The target is a bacterial cytochrome c domain-containing protein.

Target sequence: MRLPLAFLLLALVPGTSYAANPGKGGSLYAMHCASCHGTSGTSVMPGAPSFARGERLMQPDAQLLSSINAGKNAMPAYRGVLNDQDILDVIAHLRTLN

Starting binder sequence: QYPIADMVREAIANGIDPEKLREALRNQVRLHRERLAEVLAERAANGGEPDPEIEEIIRRVREGIELLEDELAELEELLAQ

Co-folded model of the target and the binder:
């Protein structure tokens, strides 16, 4: 019965995924976000959320993705600068700052 | 007051390529200037009537531009050495 084991192993191959990568998210955050939100998530710009205090993180990832894509209040839209996977990676990083 | 040069130096010490950081900061200034133009157009479309929410957004976007331009100037000075 060796054929079922080989079939099982093939079924366990992880698919190429849009799963978030917080390591890549950290690099993108440092490059694009930290100038206002702070390297450690303690905001340096008045009115920008401090992610180290969990501000604005009590939302589903889909809502955060939408806000970052479209912009909100004084934060500009990032559509066309970061793609959706980049933003999801950033969001995964943001959740490590609290 | 938080030293802006320390943020730039910290990013570089953490492995951010200084030329990519310069490009990113220039892009951040551009994005905030585009946001400012959007909000100013919104104010004009409102007939110039006072709207405290719109005025607060304008003030905060302008503060962000000043912060980013200061960071960019510090980085460009560092890179020119």
């Amino acid at each position: 019965m060796r054929l079922p084991l080989a079939f099982l192993l093939l079924a366990l191959v992880p698919g190429t995924s849009y799963a978030a990568n917080p390591g890549k998210g950290g690099s993108l955050y440092a490059m694009h976000c930290a100038s206002c939100h702070g390297t450690s998530g303690t905001s340096v710009m008045p009115g920008a959320p401090s992610f180290a205090r969990g501000e604005r993180l009590m939302q589903p990832d889909a809502q955060l993705l939408s806000s970052i894509n479209a912009g909100k209040n004084a934060m500009p839209a990032y559509r066309g600068v970061l793609n959706d996977q980049d933003i999801l990676d950033v969001i995964a990083h943001l959740r490590t700052l609290n | 007051q938080y030293p802006i040069a320390d943020m730039v130096r910290e990013a570089i010490a953490n492995g951010i390529d200084p030329e990519k950081l310069r490009e990113a900061l220039r892009n951040q200034v551009r994005l905030h200037r585009e946001r400012l133009a959007e909000v100013l157009a919104e104010r004009a479309a409102n007939g110039g009537e006072p709207d405290p929410e719109i005025e607060e957004i304008i003030r905060r976007v302008r503060e962000g531009i000043e912060l980013l331009e200061d960071e960019l100037a510090e980085l460009e000075e560092l890179l020119a050495q």

All structures and effects on binding described here are computed predictions, not laboratory measurements.

## Round 1: Q28L and L68M

With Q28L in binder helix 2 and L68M in helix 3, computed binding goes down. Q28 hydrogen-bonds to the target's Y78 and H32 backbone, while L68 grazes target S35 and C36. The variant has no reliable pose, and the effects of its changes cannot be separated. The starting design remains the incumbent.

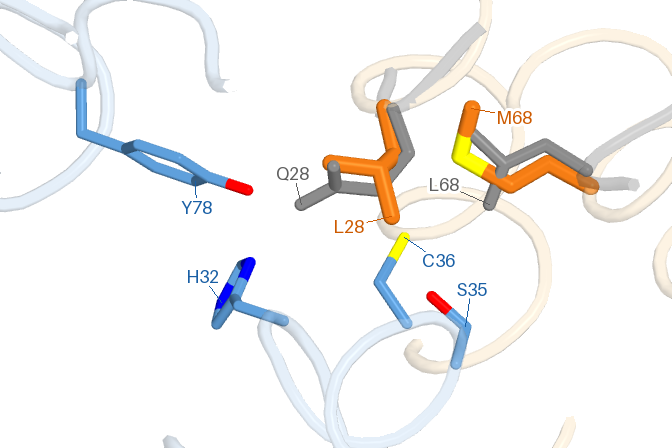
Q28L and L68M near target H32, S35, C36 and Y78, with old side chains gray, new ones orange and target residues blue. Dashes in these pictures mark polar contacts in a single prediction; the text goes by what most predictions agree on, which may be fewer bonds.

## Round 2: R35V and I57M

Pairing R35V in helix 2 with I57M in helix 3 ranks far worse. In the incumbent, R35 hydrogen-bonds to the target's N73 backbone and rests against P76, and binder I57 also meets N73. Valine's side chain cannot make that bond, a possible cause, but the pair yields no trustworthy pose. Neither change is kept.

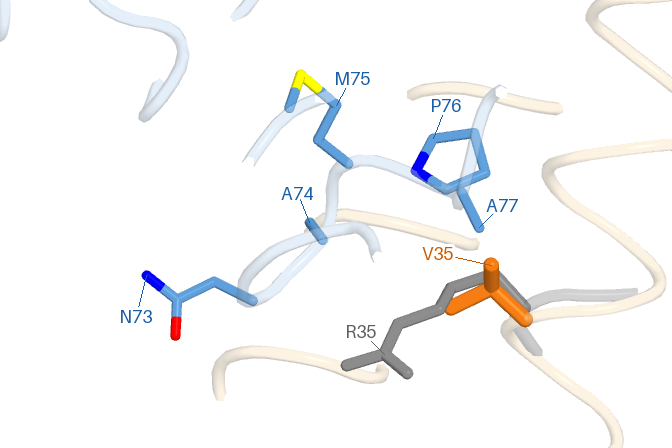
R35V laid onto the earlier pose, beside target N73, M75 and P76.

## Round 3: Q28M

Q28M alone is predicted to weaken binding and is dropped. Methionine touches target H32, but glutamine's hydrogen bonds and its packing against target Y78 disappear. Binder L67 gains contact with target C36, apparently too little to replace what the polar amide supplies.

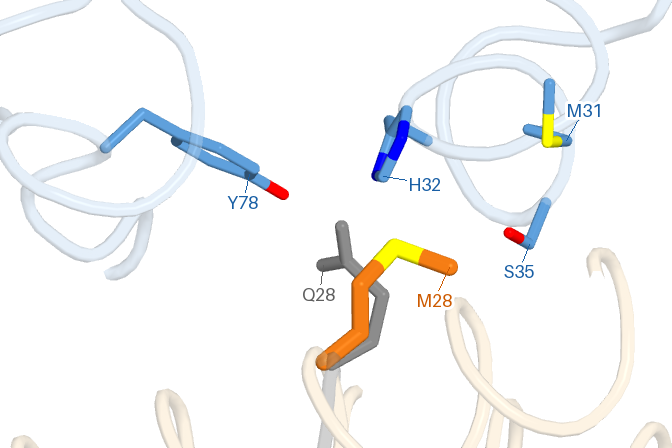
Q28M among target M31, H32, S35 and Y78.

## Round 4: R60Y and L67I

R60Y and L67I, both in helix 3, together rank better and enter the incumbent. Position 60 trades a hydrogen bond to the target's P46 backbone for packing against P46 and G47. Isoleucine keeps leucine's contact with target M45 and adds P46, while binder E63 and L68 now reach P46 and M45, respectively. Fuller coverage of this nonpolar loop may explain the gain, though neither change can be credited alone.

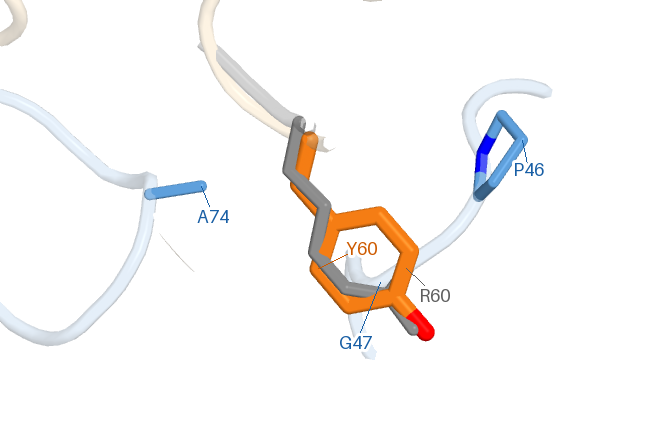
R60Y beside target P46, G47 and A74.

## Round 5: Q28M and I57M

When Q28M is combined with I57M, computed binding goes down sharply, and the incumbent stands. The changes replace the amide that bonds to target H32 and Y78 and the isoleucine against target N73. The loss exceeds that of Q28M alone, hinting that I57M adds harm, but the background differs and the new pose is uncertain.

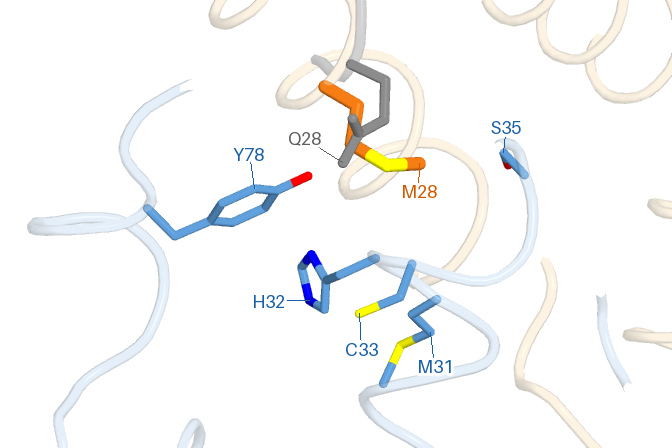
Q28M with target M31, H32, C33, S35 and Y78.

## Round 6: A11V

A11V, in helix 1, leaves computed binding about the same and is not adopted. Alanine has no consistent target contact, whereas valine reaches target A30. An added contact need not bring an advantage.

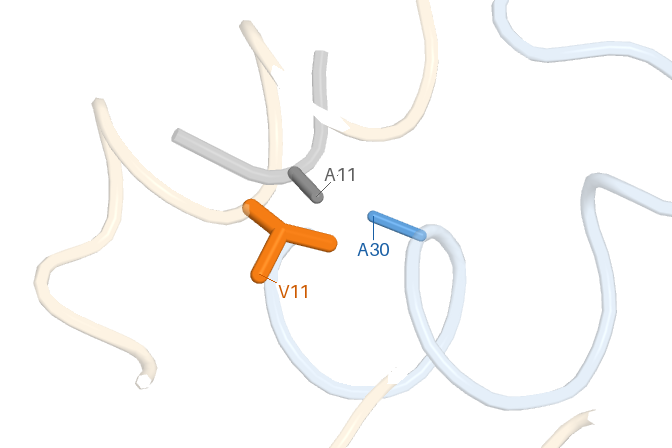
A11V next to target A30.

## Round 7: V61L and G64Q

The helix 3 changes V61L and G64Q are predicted to weaken binding greatly and are discarded. V61 sits against target A74, and G64 just brushes target M45. Both replacements are larger, so crowding is plausible, but there is no dependable pose to confirm it.

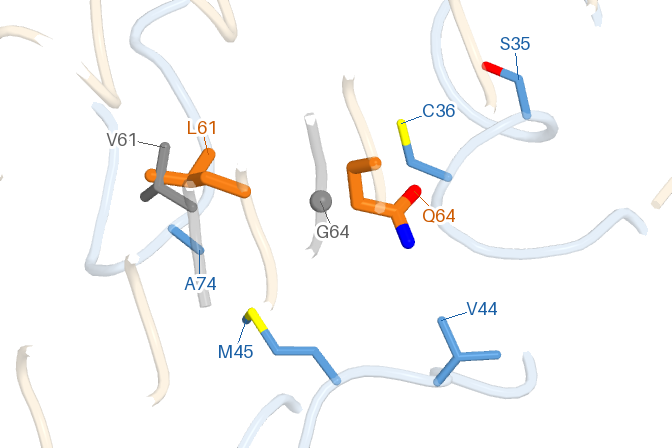
G64Q and V61L near target S35, C36, V44, M45 and A74.

## Round 8: Y60Q

Y60Q ranks better and is carried forward. Tyrosine lies against target P46 and G47, while glutamine only skims these and target A74. The lighter contacts do not explain the improvement.

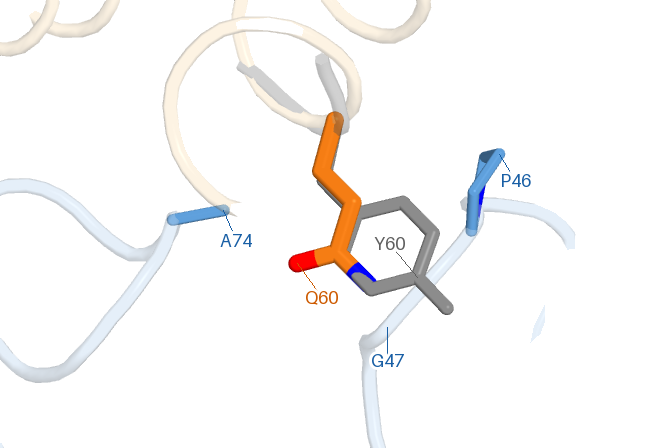
Y60Q facing target P46, G47 and A74.

## Round 9: K20E and V61I

With K20E in helix 2 and V61I in helix 3, computed binding goes up, and both join the incumbent. E20 meets target M31, where lysine had no stable contact. I61 retains valine's contact with target A74 and may fill the space better with its extra carbon. Either change, or both, could be responsible.

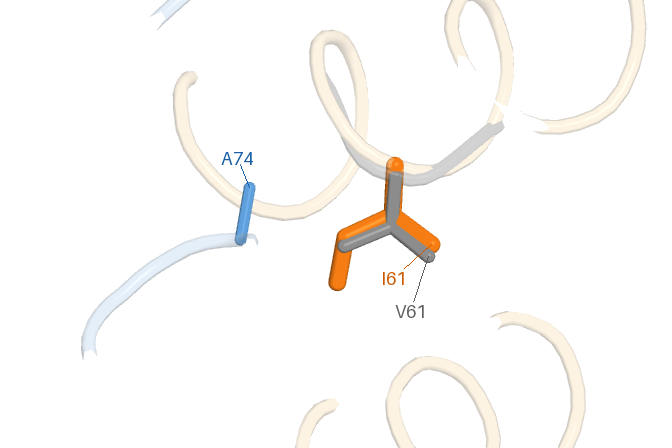
V61I against target A74.

## Round 10: Q60Y

Q60Y, which restores the tyrosine, ranks worse, so glutamine stays. In this incumbent Q60 rests on target P46. The ring adds target G47, but binder N14 loses its hydrogen bond to the target's S27 backbone and its contact with A30. The ring may shift the binder at the expense of contacts elsewhere.

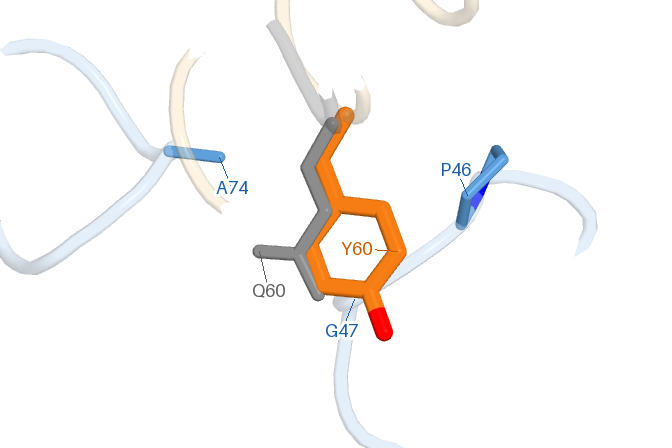
Q60Y alongside target P46, G47 and A74.

## Round 11: L25R

L25R, in helix 2, is predicted to weaken binding and is set aside. Leucine only grazes target S35, while arginine packs there and hydrogen-bonds to the target's M31 backbone. However, binder N14 loses its backbone bond and packing with target S27, and binder I67 leaves target P46. These losses seem to outweigh the local gain.

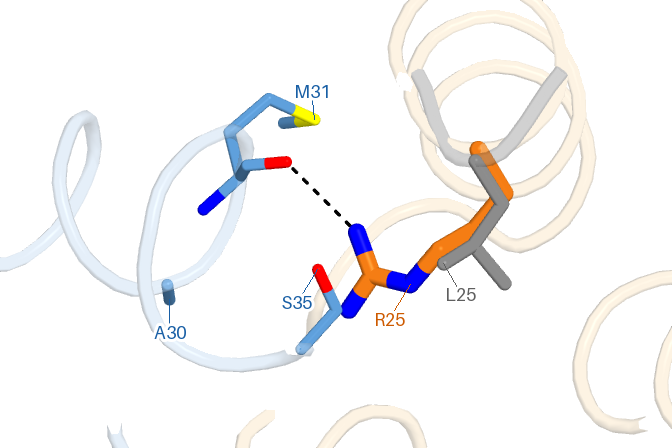
L25R near target A30, M31 and S35.

## Round 12: E71N

After E71N, in helix 3, the design ranks about level with the incumbent, which is retained. Glutamate lightly touches target S35 and V44, and asparagine makes no lasting contact, suggesting that this position contributes little.

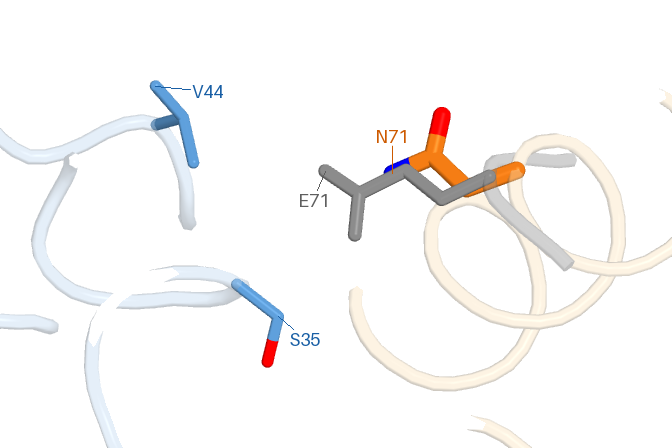
E71N with target S35 and V44.

## Round 13: Q28A

Q28A sends computed binding far down and is rejected. Alanine's methyl group replaces neither glutamine's hydrogen bonds to target H32 and Y78 nor its packing. Binder N14 also loses its bonds and packing with target S27, so Q28 may help seat the wider interface.

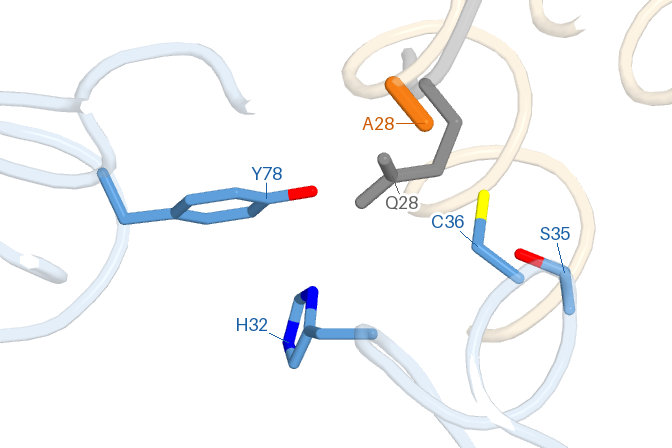
Q28A among target H32, S35, C36 and Y78.

## Round 14: Y2Q

Y2Q, in the binder's N-terminal loop, is predicted to strengthen binding and becomes part of the incumbent. Glutamine preserves tyrosine's packing against target G38 and V44 and adds hydrogen bonds to the backbone of target A34 and T39. Its flexible side chain can both donate and accept such bonds, which probably suits this accessible backbone.

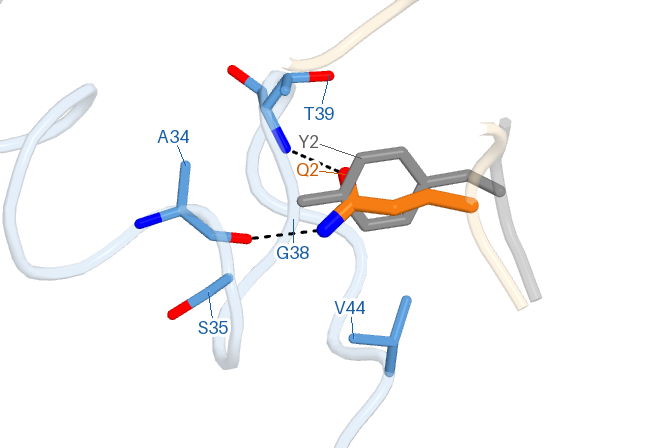
Y2Q beside target A34, G38, T39 and V44.

## Round 15: Q28F

The Q28F variant ranks far worse and is not kept. It cannot be placed on the target with confidence. Phenylalanine's ring cannot reproduce glutamine's bonds to target H32 and Y78, and since small, flexible and aromatic replacements all lose here, missing polarity is a likelier cause than size.

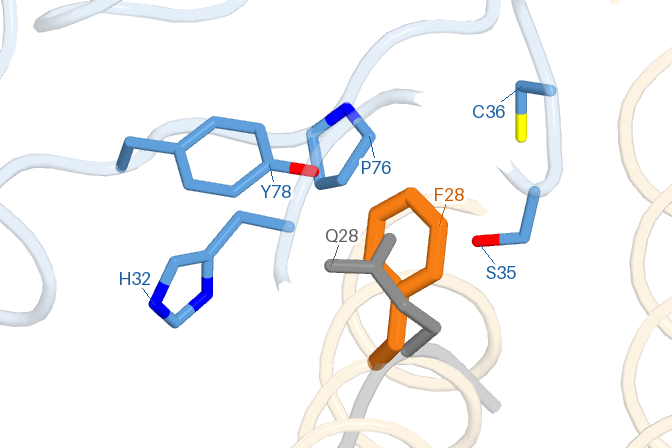
Q28F near target H32, S35, P76 and Y78.

## Round 16: I16L and L68R

Making I16L in the loop after helix 1 and L68R in helix 3 drives computed binding down steeply, and the incumbent holds. Position 16 keeps its contacts with target A30 and M31, but position 68 leaves target C36 and M45 for S35. Binder Q2 and N14 also lose their bonds to the target backbone. A charge at a nonpolar patch is the likelier culprit, although L68R is not tested alone.

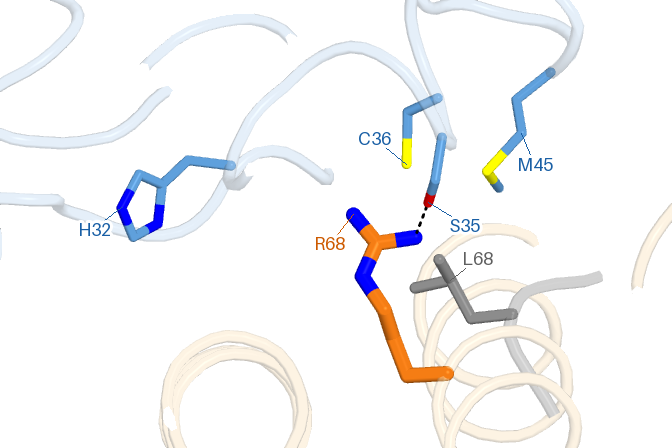
L68R with target H32, S35, C36 and M45.

## Round 17: I57H

I57H makes little difference to predicted binding, and isoleucine stays. Both side chains lean on target N73, so this contact appears to tolerate a polar ring.

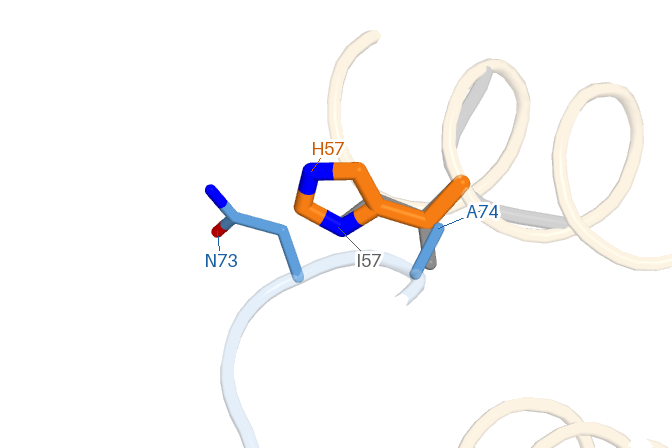
I57H next to target N73 and A74.

## Round 18: Q2N

With Q2N, the design ranks worse, leaving the incumbent in place. Asparagine loses glutamine's bonds to target A34 and T39 and its packing against G38 and V44, while binder L68 parts from target C36. The same amide on a chain one carbon shorter probably cannot reach.

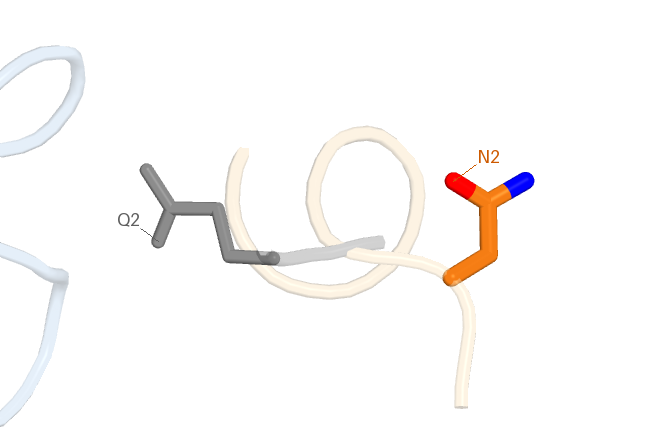
Q2N with the old binder laid onto the new pose and no target residue close enough to draw.

## What the predictions favor

The best design carries Y2Q, K20E, R60Q (by way of tyrosine), V61I and L67I. It ranks far better than the start, and its interface is predicted with confidence.

Final binder sequence: QQPIADMVREAIANGIDPEELREALRNQVRLHRERLAEVLAERAANGGEPDPEIEEIIRQIREGIEILEDELAELEELLAQ

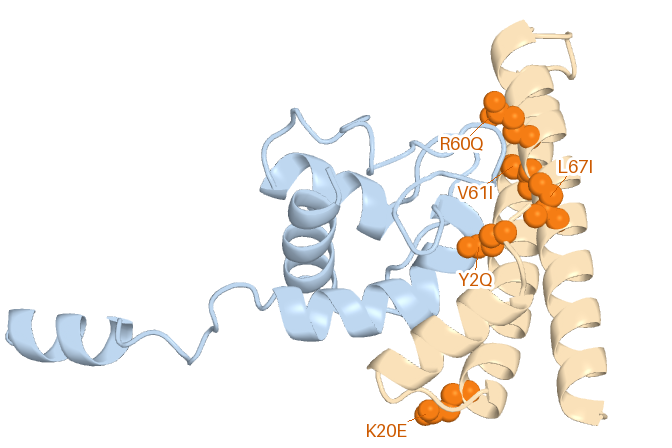
The final complex, with the target pale blue, the binder pale orange and side chains that differ from the start as orange spheres.

The predictions favor polar side chains that reach the target's backbone. Binder Q28 is the clearest case, bonding to the target's H32 backbone and to Y78. Position 2 favors glutamine over tyrosine or asparagine, apparently for its bonds to target A34 and T39. Binder N14 and R35 bond similarly to target S27 and N73, though neither is changed in isolation.

Around these bonds, the favored packing is largely nonpolar. Binder I67 and L68 cover target C36, M45 and P46, and binder I61 meets target A74. Binder I16 and A24 lie against target M31, and binder L31 against target P76, Y78 and V81. At position 60, glutamine is preferred to tyrosine despite touching less.

The predictions disfavor nonpolar replacements for Q28, a shorter amide at position 2 and arginine at position 25. Evidence from paired changes also cautions against R35V, I57M, V61L with G64Q, and L68R. A new contact is best judged together with what the rest of the interface gives up for it.